# Changing a nanobody against a glutaredoxin-related protein

The target was a glutaredoxin-related protein from Amygdalobacter.

Target sequence: MIKVYGMPTCPDCVFVDEQIKDNANFQIIDIGANVRNLREFLSLRDKLEAFLEAKKAGSIGIPCFMLEDGTVSLNPAVVGLKQRTEADVIKGQACSLDGTGC

Starting nanobody, numbered sequentially along the chain: QVQLVESGGGLVQAGGSLRLSCAASGITDSIYNMGWYRQAPGKERELVAGILIFIDNTYYADSVKGRFTISRDNAKNTVYLQMNSLKPEDTAVYYCAARDTSYNQGKYWGQGTQVTVSS

Here is the predicted structure of the unmutated complex.
């Protein structure tokens, strides 16, 4: 089962959640719902170099995918999902200081 | 730079128990994930259980939930797999694996240990 770390107030996370809502291969982990989920996510974000670019951009680093083999990626394409594009954005909202994703 | 050595495999009757160990050595302070995989003859290697090292968060394949338990000993850089209520379909070579925190998340494999469950 692929873990998806995110939260409902993140537009990129909502876009991913809509693609997987009926897919039992994915487990959504809401990092805003409780401290345990947030701590699990932070243990990855604080340590993995996969987050270096997100940290430089002022992003949280979500949605974040942990594959069954332990691979961690911020790219939805790695798990066969589409990323939110400019055409999908209803109102130019961004989750980072540089105007890119969450 | 990380070496993984499995032990504890063997022959056991159905319904029995076995405990596998995986000792990690080398530059292990950058390991964030360790896990157990298995491969039966003619089948693909599959996840059995994993653990996020920094917070001891565990996860399991559906086929082993409730029967197998992964755990860790911080003092020895060792991960264990307690296998209870073993079935003939659990027969496989069991591999320890680890991932590091680098950008490419390098993956390390042990050489494997045979588990055989007789009926």
């Amino acid at each position: 089962m692929i873990k998806v770390y995110g939260m409902p107030t993140c537009p990129d996370c909502v876009f991913v959640d809509e693609q997987i809502k009926d897919n039992a291969n994915f487990q959504i982990i809401d990092i805003g719902a409780n401290v345990r989920n947030l701590r699990e996510f932070l243990s990855l974000r604080d340590k993995l170099e996969a987050f270096l670019e997100a940290k430089k951009a002022g992003s949280i680093g979500i949605p974040c995918f942990m594959l069954e083999d332990g691979t961690v990626s911020l790219n939805p394409a790695v798990v066969g999902l589409k990323q939110r594009t400019e055409a999908d954005v209803i109102k130019g909202q961004a989750c980072s200081l540089d105007g890119t994703g969450c | 730079q990380v070496q993984l050595v499995e032990s504890g495999g063997g022959l056991v009757q159905a319904g029995g128990s076995l405990r596998l160990s995986c000792a990690a050595s080398g530059i292990t302070d950058s390991i964030y994930n360790m896990g157990w995989y298995r491969q039966a003859p003619g089948k693909e290697r599959e996840l059995v259980a994993g653990i996020l090292i920094f917070i001891d968060n565990t996860y399991y394949a559906d086929s082993v939930k409730g029967r197998f338990t992964i755990s860790r000993d911080n003092a020895k850089n060792t991960v264990y797999l307690q296998m209870n209520s073993l079935k003939p379909e659990d027969t496989a070579v069991y591999y320890c694996a680890a991932r590091d925190t680098s950008y490419n998340q390098g993956k390390y494999w042990g050489q494997g240990t045979q588990v055989t469950v007789s009926s």

All structures and effects on binding described here were computed, and none was tested by experiment.

1. For the T101K mutant, binding was predicted to deteriorate sharply from that of the starting design. In CDR3, T101 had rested against target K47 and L48 and shared a backbone hydrogen bond with target E49. With lysine, the nanobody could not be placed reliably. A long, positive side chain may have been a poor neighbor for target K47.

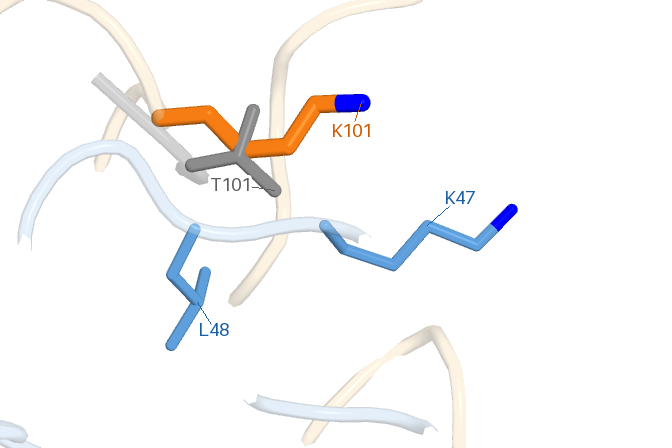
T101K is shown near target K47 and L48, with the old side chain in gray, the new one in orange and target residues in blue. The close-ups each come from a single predicted structure, whose polar contacts are dashed; the text follows the consensus of the predictions, so the two can differ.

2. With N57Y introduced, the modeled affinity fell steeply. N57, in CDR2, had only grazed target K3 and E40, so lost contacts did not explain the drop. The mutant had no dependable binding position, perhaps because the larger ring did not suit the loop as it then stood.

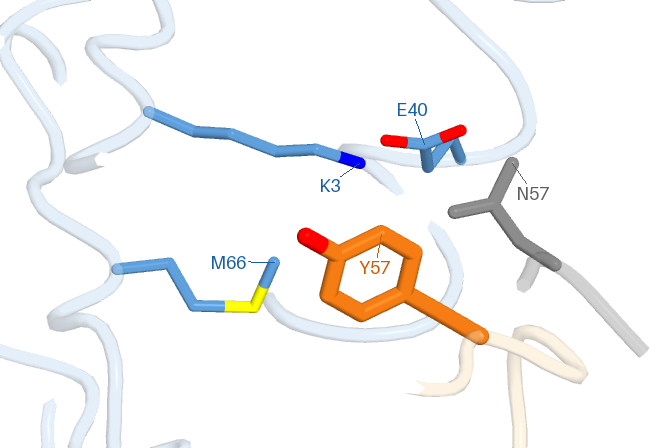
N57Y is shown with target K3, E40 and M66.

3. The predicted effect of N57Y/R99L/K107R on binding was negative. In CDR3, R99 had formed a salt bridge with target D69 and hydrogen bonds to target T71 and the D69 backbone, while binder K107 had just brushed D69. The mutant's placement was uncertain, and the loss could not be assigned to one change, although N57Y had already done harm alone.

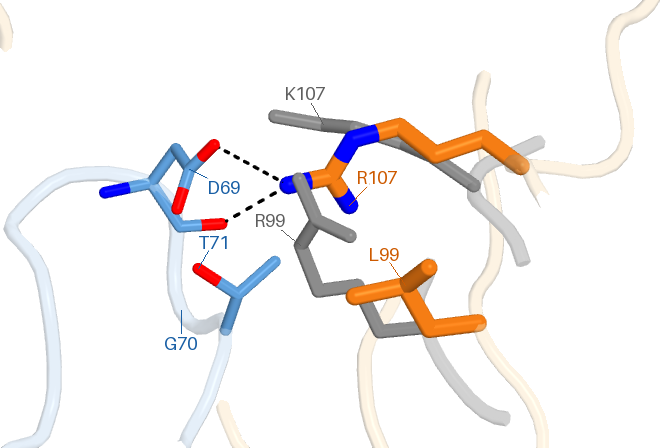
R99L and K107R are shown with target D69, G70 and T71.

4. In the R99T/T101P/Y103D mutant, predicted recognition of the target was far poorer than in the running best. The original CDR3 residues had touched two target stretches, K47 to E49 and D69 to T71, and no credible complex emerged without them. Proline may have disturbed the backbone pairing with target E49, and aspartate may have repelled that same acidic residue.

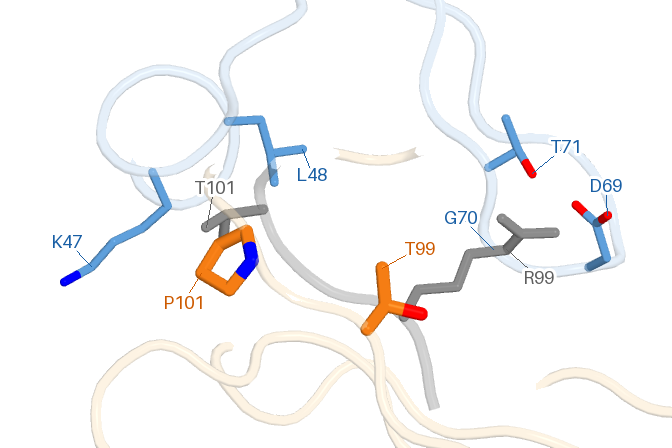
R99T and T101P are shown with target K47, L48, D69, G70 and T71.

5. For N33S/Y59F/Y103W, the computed call was worse, leaving the starting design as the running best. In CDR1, S33 lost the faint contact of N33 with target G70. In CDR2, F59 lay against target D69 and G70 instead of M66, while W103 in CDR3 kept the backbone hydrogen bond to target E49 but leaned on A50. Binder N57 gained a hydrogen bond to target E40, which may not have offset the packing lost by binder Y32 and L52.

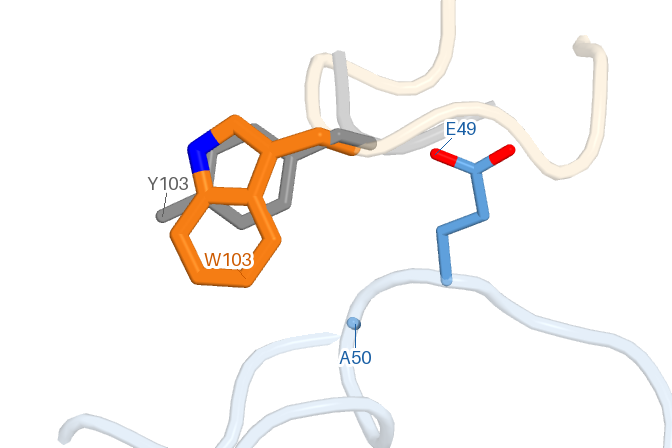
Y103W is shown with target E49 and A50.

6. For the R99L mutant, binding was predicted to improve, and it became the running best. Leucine gave up the arginine's salt bridge and hydrogen bonds but stayed against target G70 and T71. Binder K107 now formed a salt bridge with target D69, and binder N57 a hydrogen bond with target E40, although binder Y32 left target V72. The charge at position 99 was apparently dispensable when another residue could pair with the aspartate.

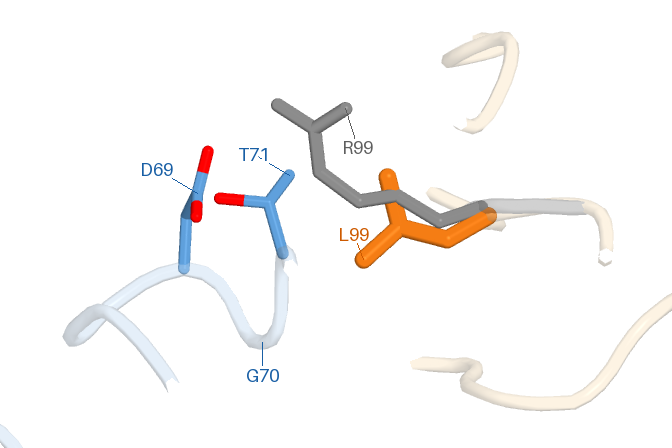
R99L is shown with target D69, G70 and T71.

7. With L52N/F54L/N57Y introduced into CDR2, the expected affinity rose, and all three changes were carried forward. Where F54 had touched target K47, L54 reached L44, K47 and L48. Y57 traded a hydrogen bond with target E40 for packing against K3 and M66, and N52 left E40 to skim L44 and M66. Binder I55 gained contact with target L44 and M66, and binder Y59 bonded to the D69 backbone, while a few other contacts lapsed. Better coverage of this nonpolar patch may explain the gain. Since N57Y had hurt the starting design, its effect seemed to depend on the surrounding residues.

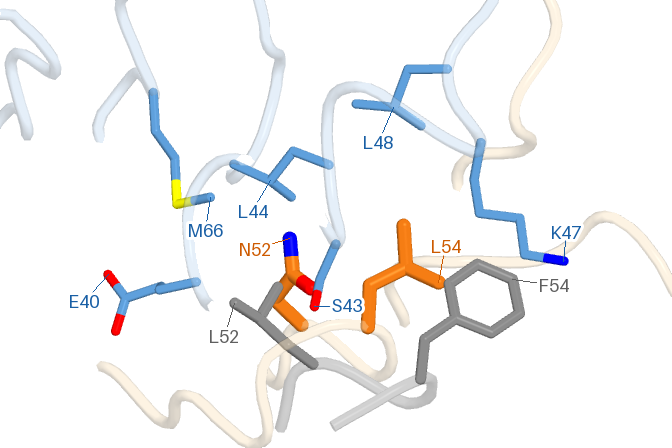
F54L and L52N are shown with target E40, S43, L44, K47, L48 and M66.

8. The modeled effect of Y59N on binding was strongly negative. Y59 had lain against target D69 and hydrogen-bonded to its backbone, and the mutant found no convincing position on the target. Asparagine can also form hydrogen bonds, but it probably lacked the reach and broad surface of tyrosine.

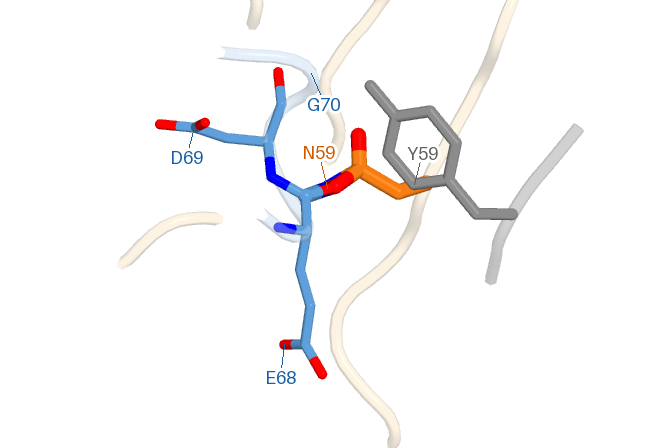
Y59N is shown with target E68, D69 and G70.

9. In the Y57V/Y103H/K107A mutant, computed recognition was much poorer than in the running best. V57 only grazed target K3 and E40, whereas tyrosine had covered K3 and M66. H103 did not maintain the contacts with target E49 and A50, and A107 could not form the salt bridge with target D69. Binder Y32 also lost its bond to the target G70 backbone. Extra packing by binder Y59 apparently could not make up for such widespread losses.

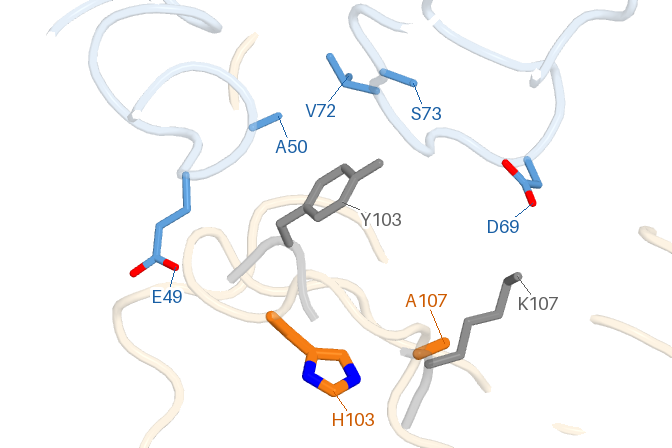
Y103H and K107A are shown with target E49, A50, D69, V72 and S73.

10. For Y32G/L54V/T101S, the prediction was far worse binding. All three original residues had touched target L48, and Y32, in CDR1, had also bonded to the target G70 backbone. The mutant gave no trustworthy complex. Each change shortened or removed a side chain, so together they may have uncovered the nonpolar surface around target L48.

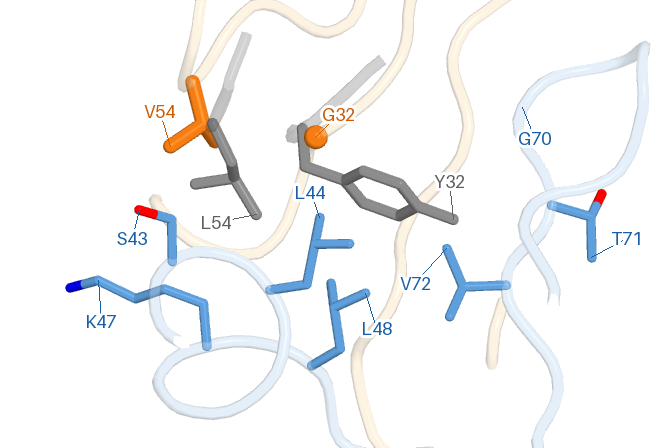
L54V and Y32G are laid onto the running best's pose, near target L44, K47, L48, G70 and V72.

11. For the L99Q mutant, binding was expected to improve, making it the running best. Leucine had simply rested against target G70 and T71, whereas glutamine both touched T71 and hydrogen-bonded to it. Binder N33 gained contact with target G70 and a bond to the D69 backbone, and binder Y32 moved its hydrogen bond from the backbone of target G70 to that of V72. A neutral amide seemed well suited to the threonine hydroxyl and the polar backbone nearby.

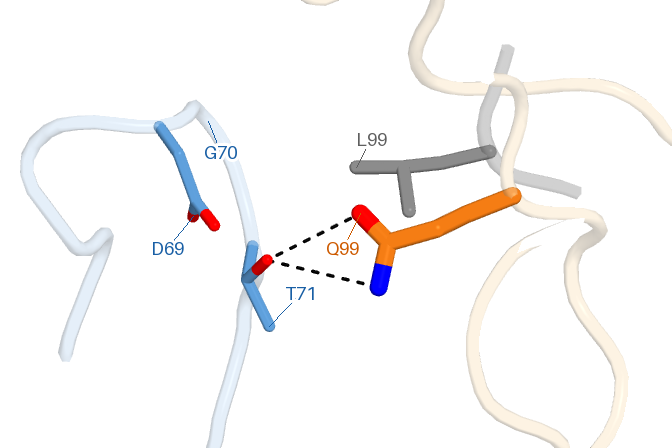
L99Q is shown with target D69, G70 and T71.

12. With Y57D introduced, the predicted affinity fell. Aspartate formed a salt bridge with target K3 but gave up the ring's packing against K3 and M66. Charged groups pay a price for shedding water, and in this version of CDR2 the new pair was probably worth less than the surface that tyrosine had covered.

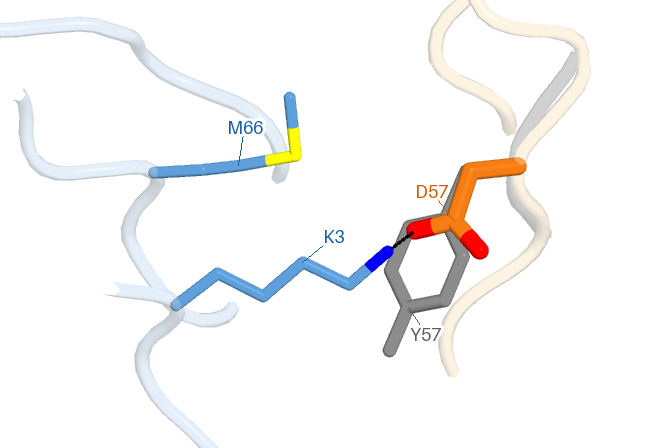
Y57D is shown with target K3 and M66.

13. The computed effect of D29S on binding was about neutral, and the change was not kept. Neither aspartate nor serine at this CDR1 position made lasting contact with the target, which was consistent with the charge mattering little there.

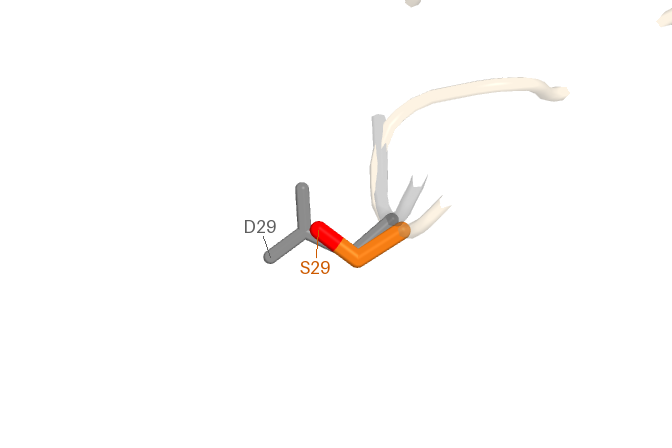
D29S is shown with no target residue close enough to be drawn.

14. In the D29S/Q99L/K107R mutant, modeled recognition was poorer than in the running best. S29 remained out of contact, and R107 kept the salt bridge with target D69 while adding a bond to its backbone. L99, however, lost the hydrogen bond to target T71, and the contacts that binder Y32 and N33 had gained with glutamine disappeared. The return to leucine was the likeliest cause, given the result of L99Q alone.

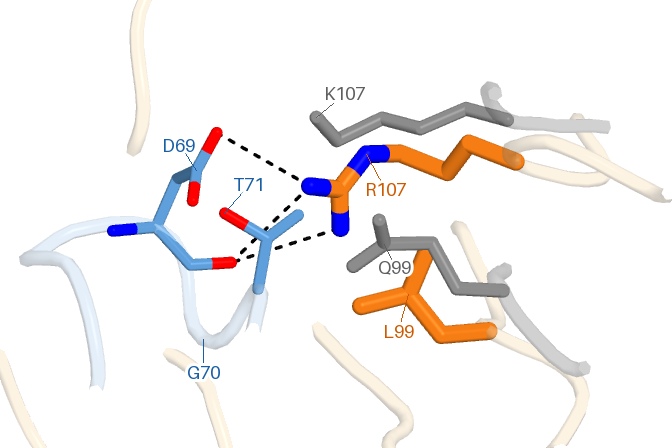
Q99L and K107R are shown with target D69, G70 and T71.

15. For I55H/Q99Y/S102R, the computed call was far worse. In CDR2, I55 had sat against target E40, L44 and M66, while in CDR3, Q99 had bonded to target T71 and S102 had scarcely reached E49. No reliable binding position was found. A polar ring on the nonpolar patch or crowding at position 99 could have contributed, but the changes were not tested separately.

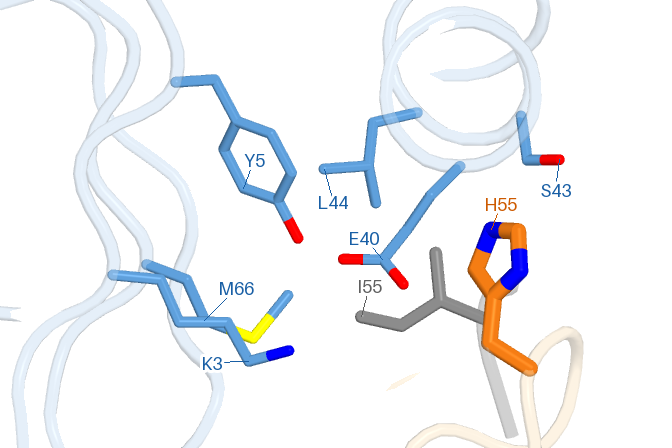
I55H is laid onto the running best's pose, near target K3, Y5, E40, S43, L44 and M66.

16. For the Y32D/N33S/K107A mutant, binding was predicted to deteriorate greatly. Y32 had touched target L48 and bonded to the V72 backbone, while N33 and K107 had held target D69 by its backbone and its charge, respectively. The mutant's position on the target was unresolved, plausibly because several attachments around this acidic loop were removed as a negative charge was added.

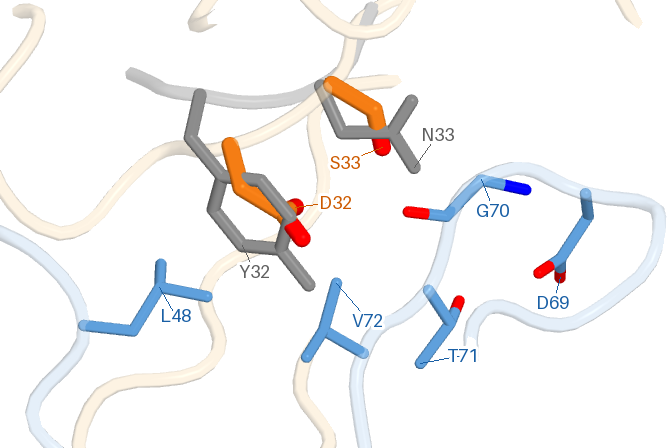
Y32D and N33S are laid onto the running best's pose, near target L48, D69, G70, T71 and V72.

17. With I55L introduced, the expected affinity dropped. Leucine retained the contacts with target E40 and L44 but lost the one with M66. Because the two side chains are alike in size and hydrophobicity, the difference probably lay in where they branch.

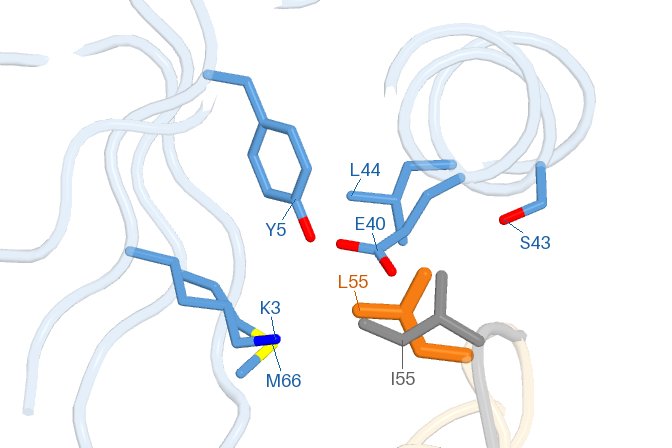
I55L is shown with target K3, Y5, E40, S43, L44 and M66.

18. The predicted effect of N33L on binding was negative. Leucine lay against target G70 and T71 but lost the asparagine's hydrogen bond to the D69 backbone. The bonds from binder Y37 to target D69 and from binder Q99 to target T71 also vanished, as did that from binder Y32 to the target V72 backbone. This suggested that N33 supported a wider polar network.

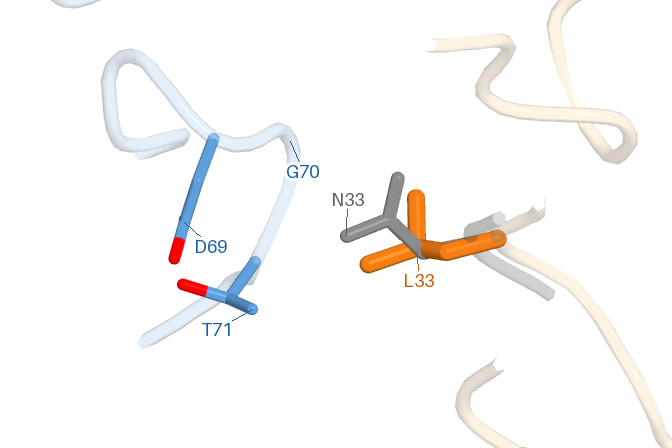
N33L is shown with target D69, G70 and T71.

The best design overall was mutant 11, which carried L52N/F54L/N57Y/R99Q relative to the start. It was predicted to bind far better than the starting nanobody, and its interface was modeled with confidence.

Final sequence: QVQLVESGGGLVQAGGSLRLSCAASGITDSIYNMGWYRQAPGKERELVAGINILIDYTYYADSVKGRFTISRDNAKNTVYLQMNSLKPEDTAVYYCAAQDTSYNQGKYWGQGTQVTVSS

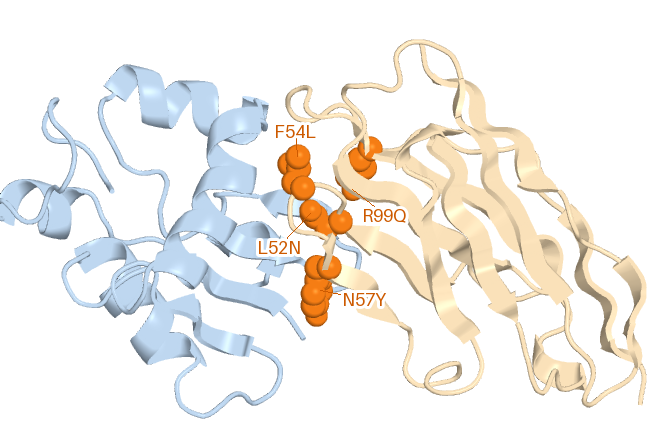
The whole final complex is shown with the target in pale blue, the binder in pale orange and the side chains that differ from the start as orange spheres.

The predictions favored a binder that covered the target's nonpolar patch at L44, L48 and M66 with closely fitting side chains. In CDR2, this meant isoleucine at 55 and the combination of N52, L54 and Y57, in which the aromatic ring did better than a salt-bridging aspartate. Binder Y32 and the compact T101 covered target L48, while binder T101 and Y103 held target E49 through backbone hydrogen bonds.

Along target D69 to V72, the predictions favored mostly neutral hydrogen-bonding side chains: tyrosines at binder positions 32, 37 and 59, asparagine at 33 and glutamine at 99, with K107 supplying a positive partner for target D69. They argued against lysine at 101, leucine at 33 or 55, asparagine at 59, tyrosine at 57 in the otherwise original CDR2, and shrinking several contact residues at once.